# Shaping an antibody against a nuclear transport factor 2 family protein

The surface our antibody covers is a stretch of helices and neighbouring loops, where polar side chains lie beside a hydrophobic patch of methionine and phenylalanine. It belongs to a nuclear transport factor 2 family protein from Alphaproteobacteria.

Here is the target: MTPTQKAALDQFYAGATAQDASMIRPLLTDDFTFKAPMMNFDEPDAYVAHLVGFCGYVKDSRHIAQGNHVVHVFTLVATMPDGEKELEMCDIFTFVGDKIARQELYTDSKQFPDEQAA

And here is our starting Fv, a pair of heavy-chain and light-chain variable domains: VH: QVQLVQSGAEVKKPGSSVKVSCKASGGTFSNYNIHWVRQAPGQGLEWIGRIIPVLGIINYNQKFKGRATITADKSTSTAYMELSSLRSEDTAVYYCARVDFFFGDVEYYWGQGTLVTVSS VL: QIQLTQSPSSLSASVGDRVTITCSASSSVNVLYWYQQKPGKAPKAWIYYTKKLQSGVPSRFSGSGSGTDYTLTISSLQPEDFATYYCQQDYLLPYTFGGGTKVEIK

Backbone model:
């Protein structure tokens, strides 16, 4: 993992924890995509707004990197409607230059509550 | 269902302080992300600050930094906003608001408002 | 800080009219939020992430925009839509609101 990749990911998660979209959006390419078992975004603006809405933080981080790809394995400590949860997460980031072009979340979808009807 | 109940109206003299409470009740208590917003009579909305107690994060609008103090008590599910060195232009309805995020859903909760009148 | 300018500050329209409210930011924001407020009541969340309707909001409401320029549109105004509408940004601290647009029914 290059120093630049590390700095970008550190700021990405710090911005999410601080609920600060202005820390995250500049790190993403304009064609950035997010994919996960439960949801997808092909608009970086809407993704960043949704990401910073969660109340949580990261612990037990482990990184595996090769070239422009960084795998981040971690525990997300998140506030959910039914209490605080620890969720096992794996993010794969794809860089284009110094910016993140893709984030793919791999996780067991059974850790997440079903979407509630309005 | 989360409900936010605020303390009652207050009349204050210039130079004094006021402390408004915001108690969350009903439903599962899951989020302490509490915002404070005020509205002067006949005016628009103004953001004062927020607290995220689980993360230890407090942010203030710089306009109020040094005068506003936002705190929370998890054991009573209550947030507080204290405003010191009151002036007549601080006369407003003060609201607390909470935003809960779920996967695929966002829920907003507002307190009923607390009228603070500062009269000389 | 990012200033939000709403236009018009007030308007009067007939039932069935199309109404458009604008919100202009002093610098680019990521998304925009809209609130509805009726006299004597707390604001209600109305539109989030620029274009998503809060639960229970009628489909005659829509939001659009990007960068610095955003709109709220009511396709066919109804009597229950008279209220003041506020835009809000949460991109940069401090969070800021527009000055409001009061919608009156003729």
């Amino acid at each position: 993992m290059t120093p630049t990749q590390k700095a970008a990911l550190d700021q990405f998660y710090a911005g999410a924890t601080a609920q600060d979209a202005s820390m995250i959006r500049p790190l993403l390419t304009d064609d950035f995509t997010f994919k996960a078992p439960m949801m997808n975004f092909d608009e970086p603006d809407a993704y960043v707004a949704h990401l910073v809405g969660f109340c949580g933080y990261v612990k037990d981080s482990r990184h595996i990197a090769q070239g422009n790809h960084v795998v981040h394995v971690f525990t997300l400590v998140a506030t959910m409607p039914d209490g605080e949860k620890e969720l096992e997460m794996c993010d794969i980031f794809t860089f284009v230059g110094d910016k993140i072009a893709r984030q793919e979340l791999y996780t067991d979808s059974k850790q997440f509550p079903d979407e509630q009807a309005a | 269902q989360v409900q936010l109940v605020q303390s009652g109206a207050e009349v204050k003299k210039p130079g004094s302080s006021v402390k408004v409470s915001c108690k969350a009740s009903g439903g599962t208590f899951s989020n302490y992300n509490i915002h404070w917003v005020r509205q002067a009579p006949g005016q628009g909305l103004e953001w004062i600050g927020r607290i995220i107690p689980v993360l230890g994060i407090i942010n203030y609008n710089q306009k109020f930094k040094g005068r506003a103090t936002i705190t929370a008590d998890k054991s009573t599910s209550t947030a507080y906003m204290e405003l010191s060195s009151l002036r007549s232009e601080d006369t407003a309805v003060y609201y607390c608001a909470r935003v809960d995020f779920f996967f695929g859903d966002v829920e907003y909760y507002w307190g009923q408002g607390t009228l603070v009148t500062v009269s000389s | 800080q990012i200033q939000l300018t709403q236009s018009p500050s007030s308007l009067s329209a007939s039932v069935g009219d199309r109404v458009t409210i604008t919100c202009s930011a002093s610098s680019s924001v990521n998304v925009l939020y809209w609130y509805q407020q009726k006299p004597g009541k707390a604001p209600k969340a109305w539109i989030y992430y620029t274009k998503k309707l809060q639960s229970g909001v009628p489909s005659r409401f829509s939001g659009s925009g990007s960068g610095t320029d955003y709109t709220l549109t009511i396709s066919s105004l109804q009597p229950e839509d008279f209220a003041t509408y506020y835009c809000q940004q949460d991109y940069l601290l401090p969070y800021t609101f527009g000055g409001g647009t009061k919608v009156e029914i003729k």

Numbering runs sequentially along each chain. Every structure and binding effect we discuss is a computed prediction, and none is measured.

## Heavy-chain tyrosine in place of Arg50, glutamine in place of Val54

Our first candidate, with these two CDR-H2 mutations, scores far below the start. Arg50 only grazes target Ala18 and Gln19, while Val54 rests against target Cys55. The variant has no reliable placement on the target, and we cannot tell which mutation is responsible.

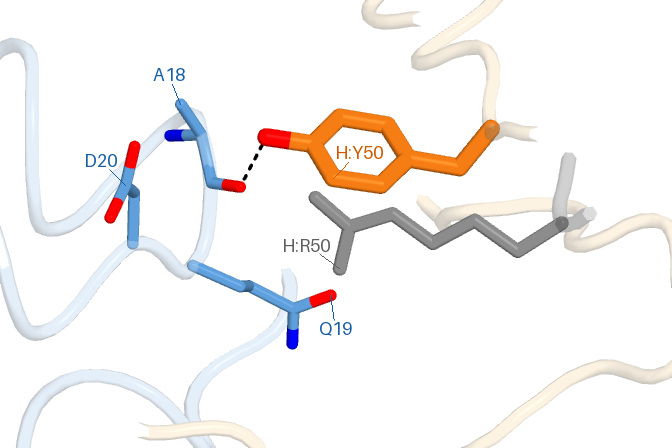
Tyrosine in place of heavy-chain Arg50 near target Ala18, Gln19 and Asp20, with the old side chain gray, the new one orange and target residues blue. Throughout, dashed lines are the polar contacts of just the one model drawn; the text counts only contacts that most of the models share.

## Tyrosine in place of heavy-chain Ser30, serine in place of light-chain Tyr49

This pair also scores far below the start. Ser30 hydrogen-bonds to the backbone of target Met80, and Tyr49 lies against target Ala49 and His50, hydrogen-bonding to the histidine. After the mutations, no dependable pose emerges. Added bulk at one site or a missing ring at the other could be the cause.

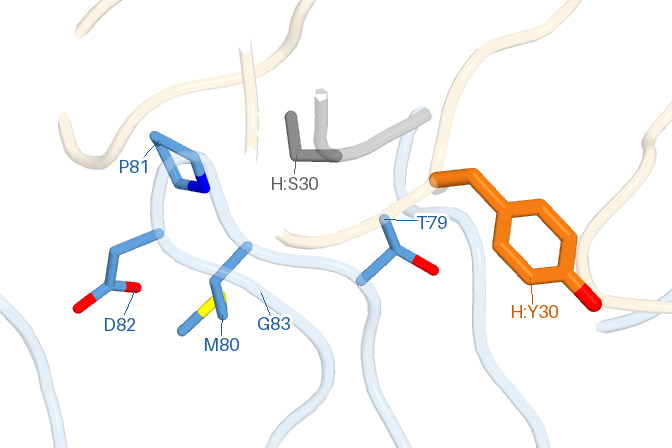
Tyrosine in place of heavy-chain Ser30, overlaid on the earlier pose near target Met80 and Pro81.

## Leucine in place of light-chain Tyr49

Leucine alone at this CDR-L2 position scores below the start. Its pose is uncertain, but we can reason from chemistry: leucine stays hydrophobic while giving up the flat ring and hydroxyl that appear to suit target His50.

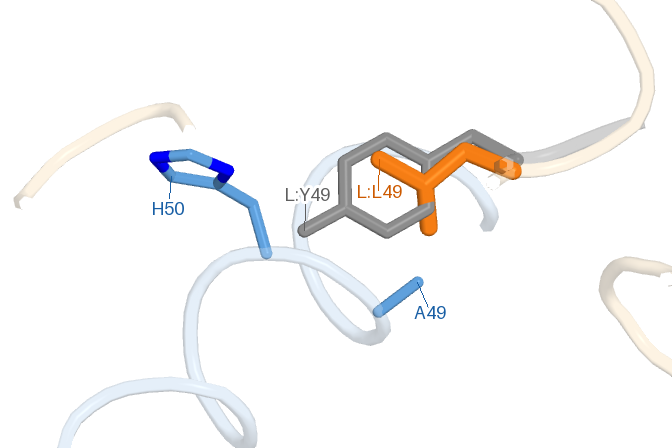
Leucine in place of light-chain Tyr49, overlaid on the earlier pose beside target Ala49 and His50.

## Histidine in place of light-chain Asn30

With histidine in CDR-L1, the candidate scores above the start. Asparagine touches target Asp45 and hydrogen-bonds to its backbone. Histidine bonds to the acidic side chain instead and also reaches target Arg25, which may explain the gain.

Elsewhere, heavy-chain Arg50 gains a hydrogen bond to the backbone of target Gln19, and light-chain Tyr91 meets target Arg25, although light-chain Lys51 loses its salt bridge to target Glu43. We carry His30 forward.

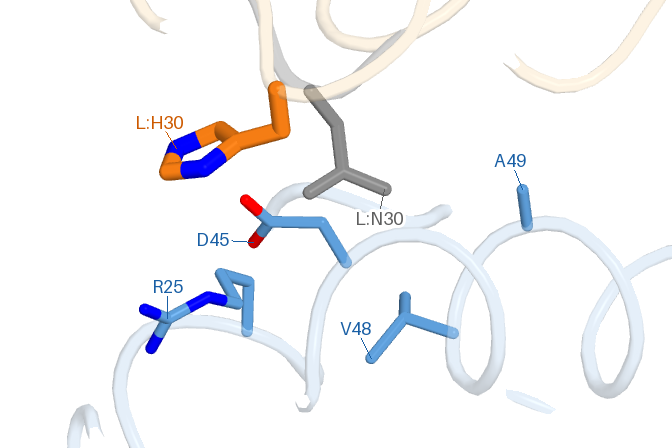
Histidine in place of light-chain Asn30, with target Arg25, Asp45, Val48 and Ala49.

## Isoleucine in place of light-chain Tyr91

Isoleucine here scores far below the best design so far. Tyr91, in CDR-L3, spreads across target Ala21, Ser22 and Arg25, and its backbone hydrogen-bonds to that of Ser22. The variant cannot be placed with confidence. Perhaps a shorter, branched side chain cannot cover this helical surface.

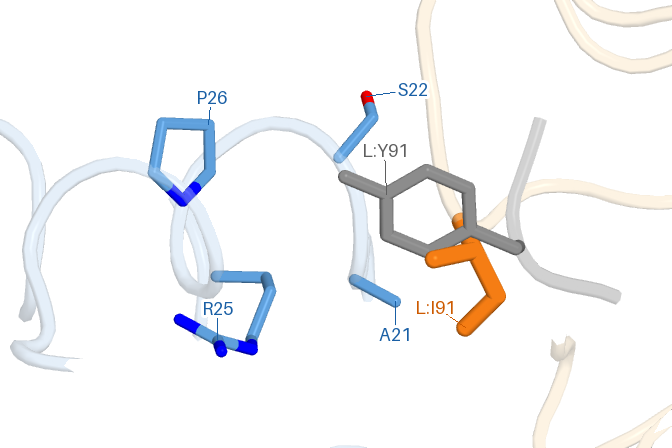
Isoleucine in place of light-chain Tyr91, with target Ala21, Ser22, Arg25 and Pro26.

## Heavy-chain leucine in place of Asn33, tyrosine in place of Phe103

Together, these mutations score far below the best design so far, with no trustworthy pose. Asn33 hydrogen-bonds to target Gln19, which a leucine side chain cannot do. Phe103 sits among target Met38, Met39, Phe54 and Phe112, where a hydroxyl may be costly to bury. Either change could account for the drop.

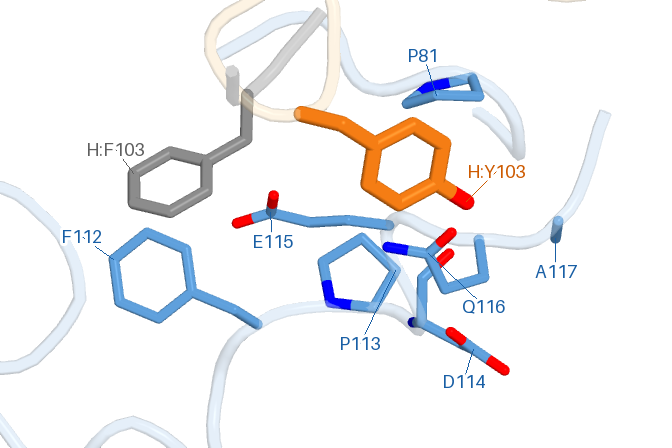
Tyrosine in place of heavy-chain Phe103, overlaid on the earlier pose near target Pro81, Phe112 and Glu115.

## Light-chain phenylalanine in place of both Tyr49 and Tyr91

Removing these two hydroxyls gives a candidate that scores far below the best design so far. Tyr49 hydrogen-bonds to the side chain and backbone of target His50, so its hydroxyl is a natural suspect. Tyr91 bonds to target Ser22 through its backbone, which phenylalanine could also do. Still, with paired mutations and an unresolved pose, we cannot assign the blame.

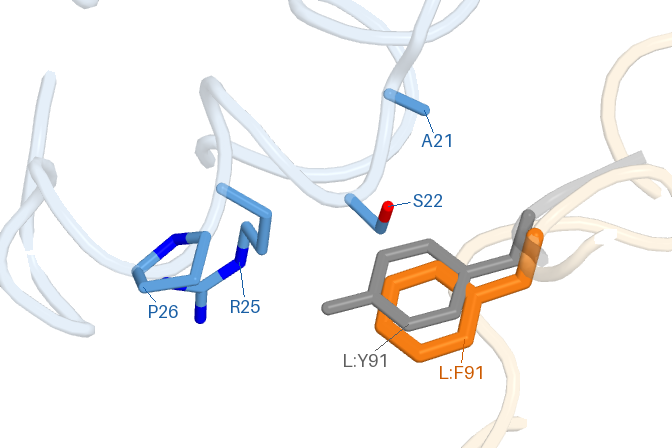
Phenylalanine in place of light-chain Tyr91, overlaid on the earlier pose beside target Ala21, Ser22 and Arg25.

## Tyrosine in place of heavy-chain Asn31

This CDR-H1 mutation scores above the best design so far. Asparagine touches and hydrogen-bonds to target Thr79. Tyrosine gives up the bond, keeps the contact and extends to target Glu84, so broader packing seems to outweigh the lost bond. Tyr31 stays, alongside light-chain His30.

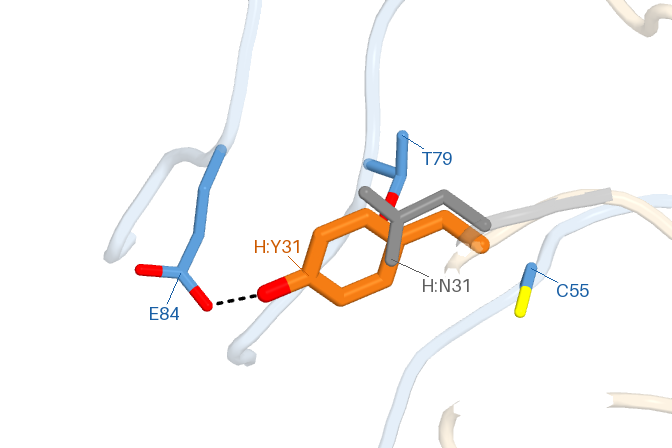
Tyrosine in place of heavy-chain Asn31, with target Cys55, Thr79 and Glu84.

## Glutamine in place of heavy-chain Asn33

The longer amide scores below the best design so far. Glutamine hydrogen-bonds to target Gln19 just as asparagine does, while heavy-chain Leu55 trades contact with target Thr17 for Gln19. These contacts do not readily explain the loss.

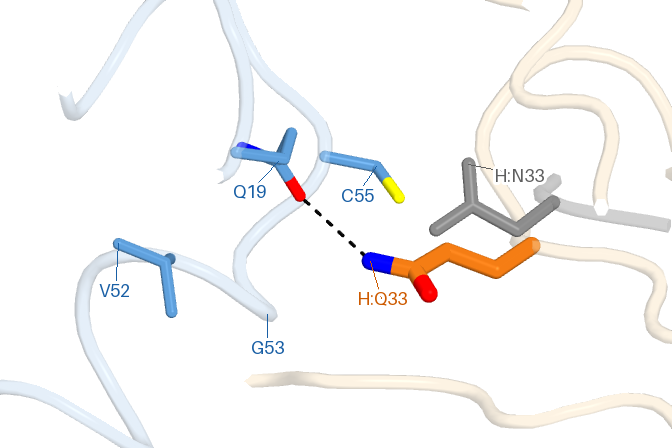
Glutamine in place of heavy-chain Asn33, with target Gln19, Val52, Gly53 and Cys55.

## Threonine in place of light-chain Tyr91

Threonine scores far below the best design so far. It removes the ring covering target Ala21, Ser22 and Arg25, and leaves no convincing pose. A polar branched residue thus fares poorly, as hydrophobic isoleucine does, suggesting that size and shape matter here.

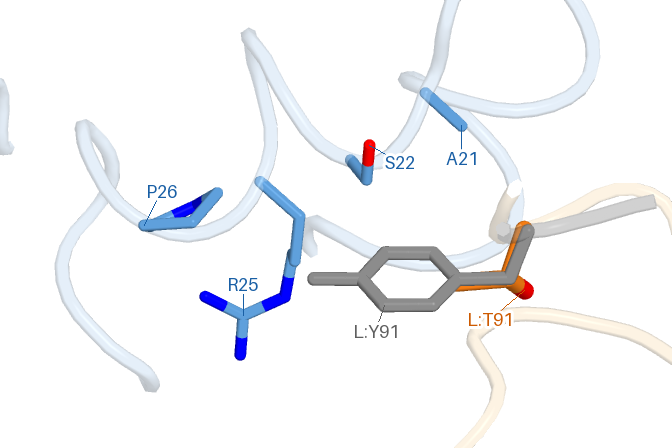
Threonine in place of light-chain Tyr91, overlaid on the earlier pose beside target Ala21, Ser22 and Arg25.

## Heavy-chain valine in place of Ile52, glycine in place of Asp105

This candidate scores far above the best design so far. In CDR-H2, valine keeps isoleucine's contact with target Gln19. In CDR-H3, aspartate has no consistent target partner, and glycine only brushes target His50.

Now look at the neighbours. Heavy-chain Leu55 and Ile57 close on target Gln19, and heavy-chain Val54 reaches target Thr79. Meanwhile, heavy-chain Leu55 leaves target Thr17, and heavy-chain Phe102 leaves target Pro81. Smaller residues may let the loops settle, or removing a charge may help. We cannot credit either mutation alone, and we keep both.

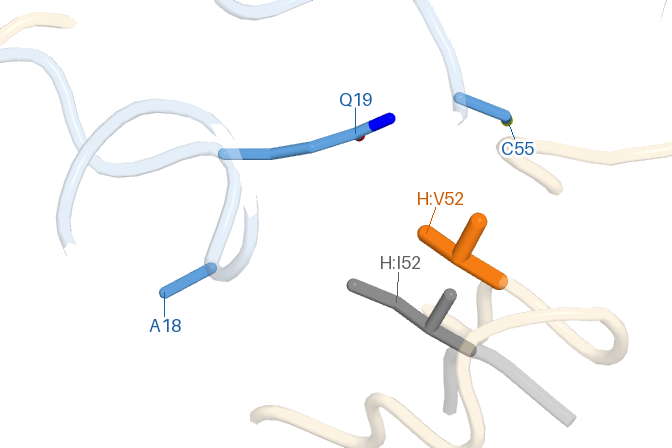
Valine in place of heavy-chain Ile52, with target Ala18, Gln19 and Cys55.

## Threonine in place of heavy-chain Phe102

With threonine in CDR-H3, the candidate scores below the best design so far. Its backbone still hydrogen-bonds to target His50, but the ring's contact with target Glu115 disappears, and heavy-chain Phe101 loses touch with target Phe54. The ring may therefore also support its neighbour.

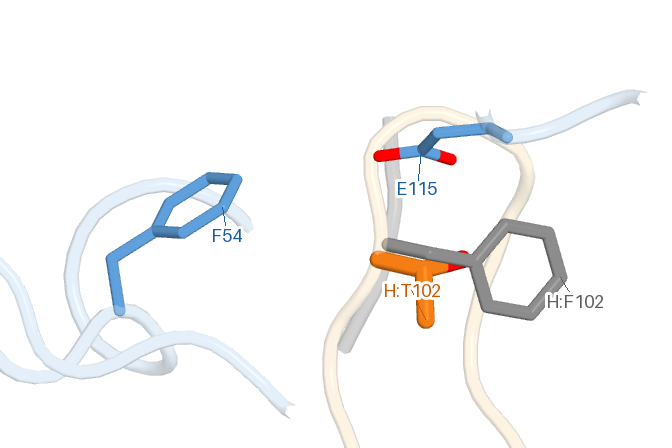
Threonine in place of heavy-chain Phe102, with target Phe54 and Glu115.

## Glutamine in place of heavy-chain Asn33, with Val52 and Gly105 present

In this new setting, glutamine scores far below the best design so far. Its hydrogen bond to target Gln19 survives, but heavy-chain Arg50 loses its bond to that side chain. Target Phe54 gains contact with heavy-chain Tyr31 and loses it with heavy-chain Phe101. In both settings, the extra length may disturb neighbouring residues.

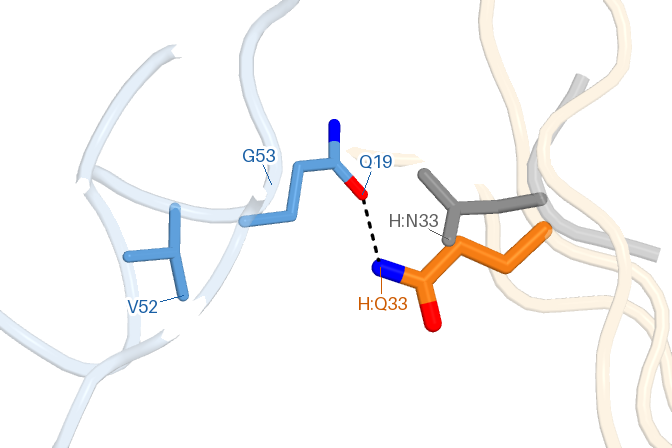
Glutamine in place of heavy-chain Asn33, with target Gln19, Val52 and Gly53.

## Heavy-chain tyrosine in place of Phe101, threonine in place of Val106

These CDR-H3 mutations score far below the best design so far. Phe101 lies against target Gly53 and Phe54, while Val106 scarcely reaches target His50. Each mutation introduces a hydroxyl that might lack a partner, but the pose is unreliable and we cannot separate their effects.

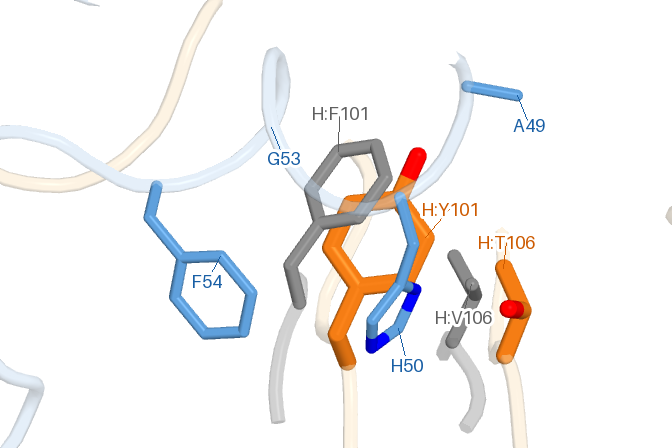
Heavy-chain tyrosine in place of Phe101 and threonine in place of Val106, overlaid on the earlier pose near target His50, Gly53 and Phe54.

## What this target wants

The best design overall combines light-chain His30 with heavy-chain Tyr31, Val52 and Gly105. It scores far above the start, with a confidently predicted interface.

Here is its sequence: VH: QVQLVQSGAEVKKPGSSVKVSCKASGGTFSYYNIHWVRQAPGQGLEWIGRIVPVLGIINYNQKFKGRATITADKSTSTAYMELSSLRSEDTAVYYCARVDFFFGGVEYYWGQGTLVTVSS VL: QIQLTQSPSSLSASVGDRVTITCSASSSVHVLYWYQQKPGKAPKAWIYYTKKLQSGVPSRFSGSGSGTDYTLTISSLQPEDFATYYCQQDYLLPYTFGGGTKVEIK

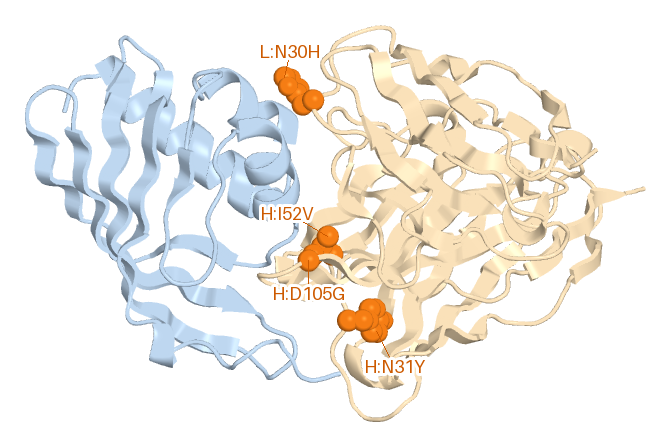
The whole final complex, with the target pale blue, the binder pale orange and side chains that differ from the start as orange spheres.

The predictions favor phenylalanines at heavy-chain positions 101 to 103, covering the target's hydrophobic patch around Phe54 and reaching Glu115. Around target Gln19, they favor hydrogen bonds from heavy-chain Asn33 and Arg50, surrounded by aliphatic CDR-H2 side chains. They also prefer heavy-chain Tyr31, and Val52 with Gly105 as a pair.

Along the target's helices, they favor light-chain rings with polar groups: His30 at target Arg25 and Asp45, Tyr49 at target His50, and Tyr91 across target Ala21, Ser22 and Arg25.

For better predicted binding, avoid shrinking those light-chain tyrosines or heavy-chain Phe102, and avoid lengthening heavy-chain Asn33. Be wary, too, of adding hydroxyls to the CDR-H3 rings or removing them from the light-chain tyrosines, though that evidence comes only from paired mutations.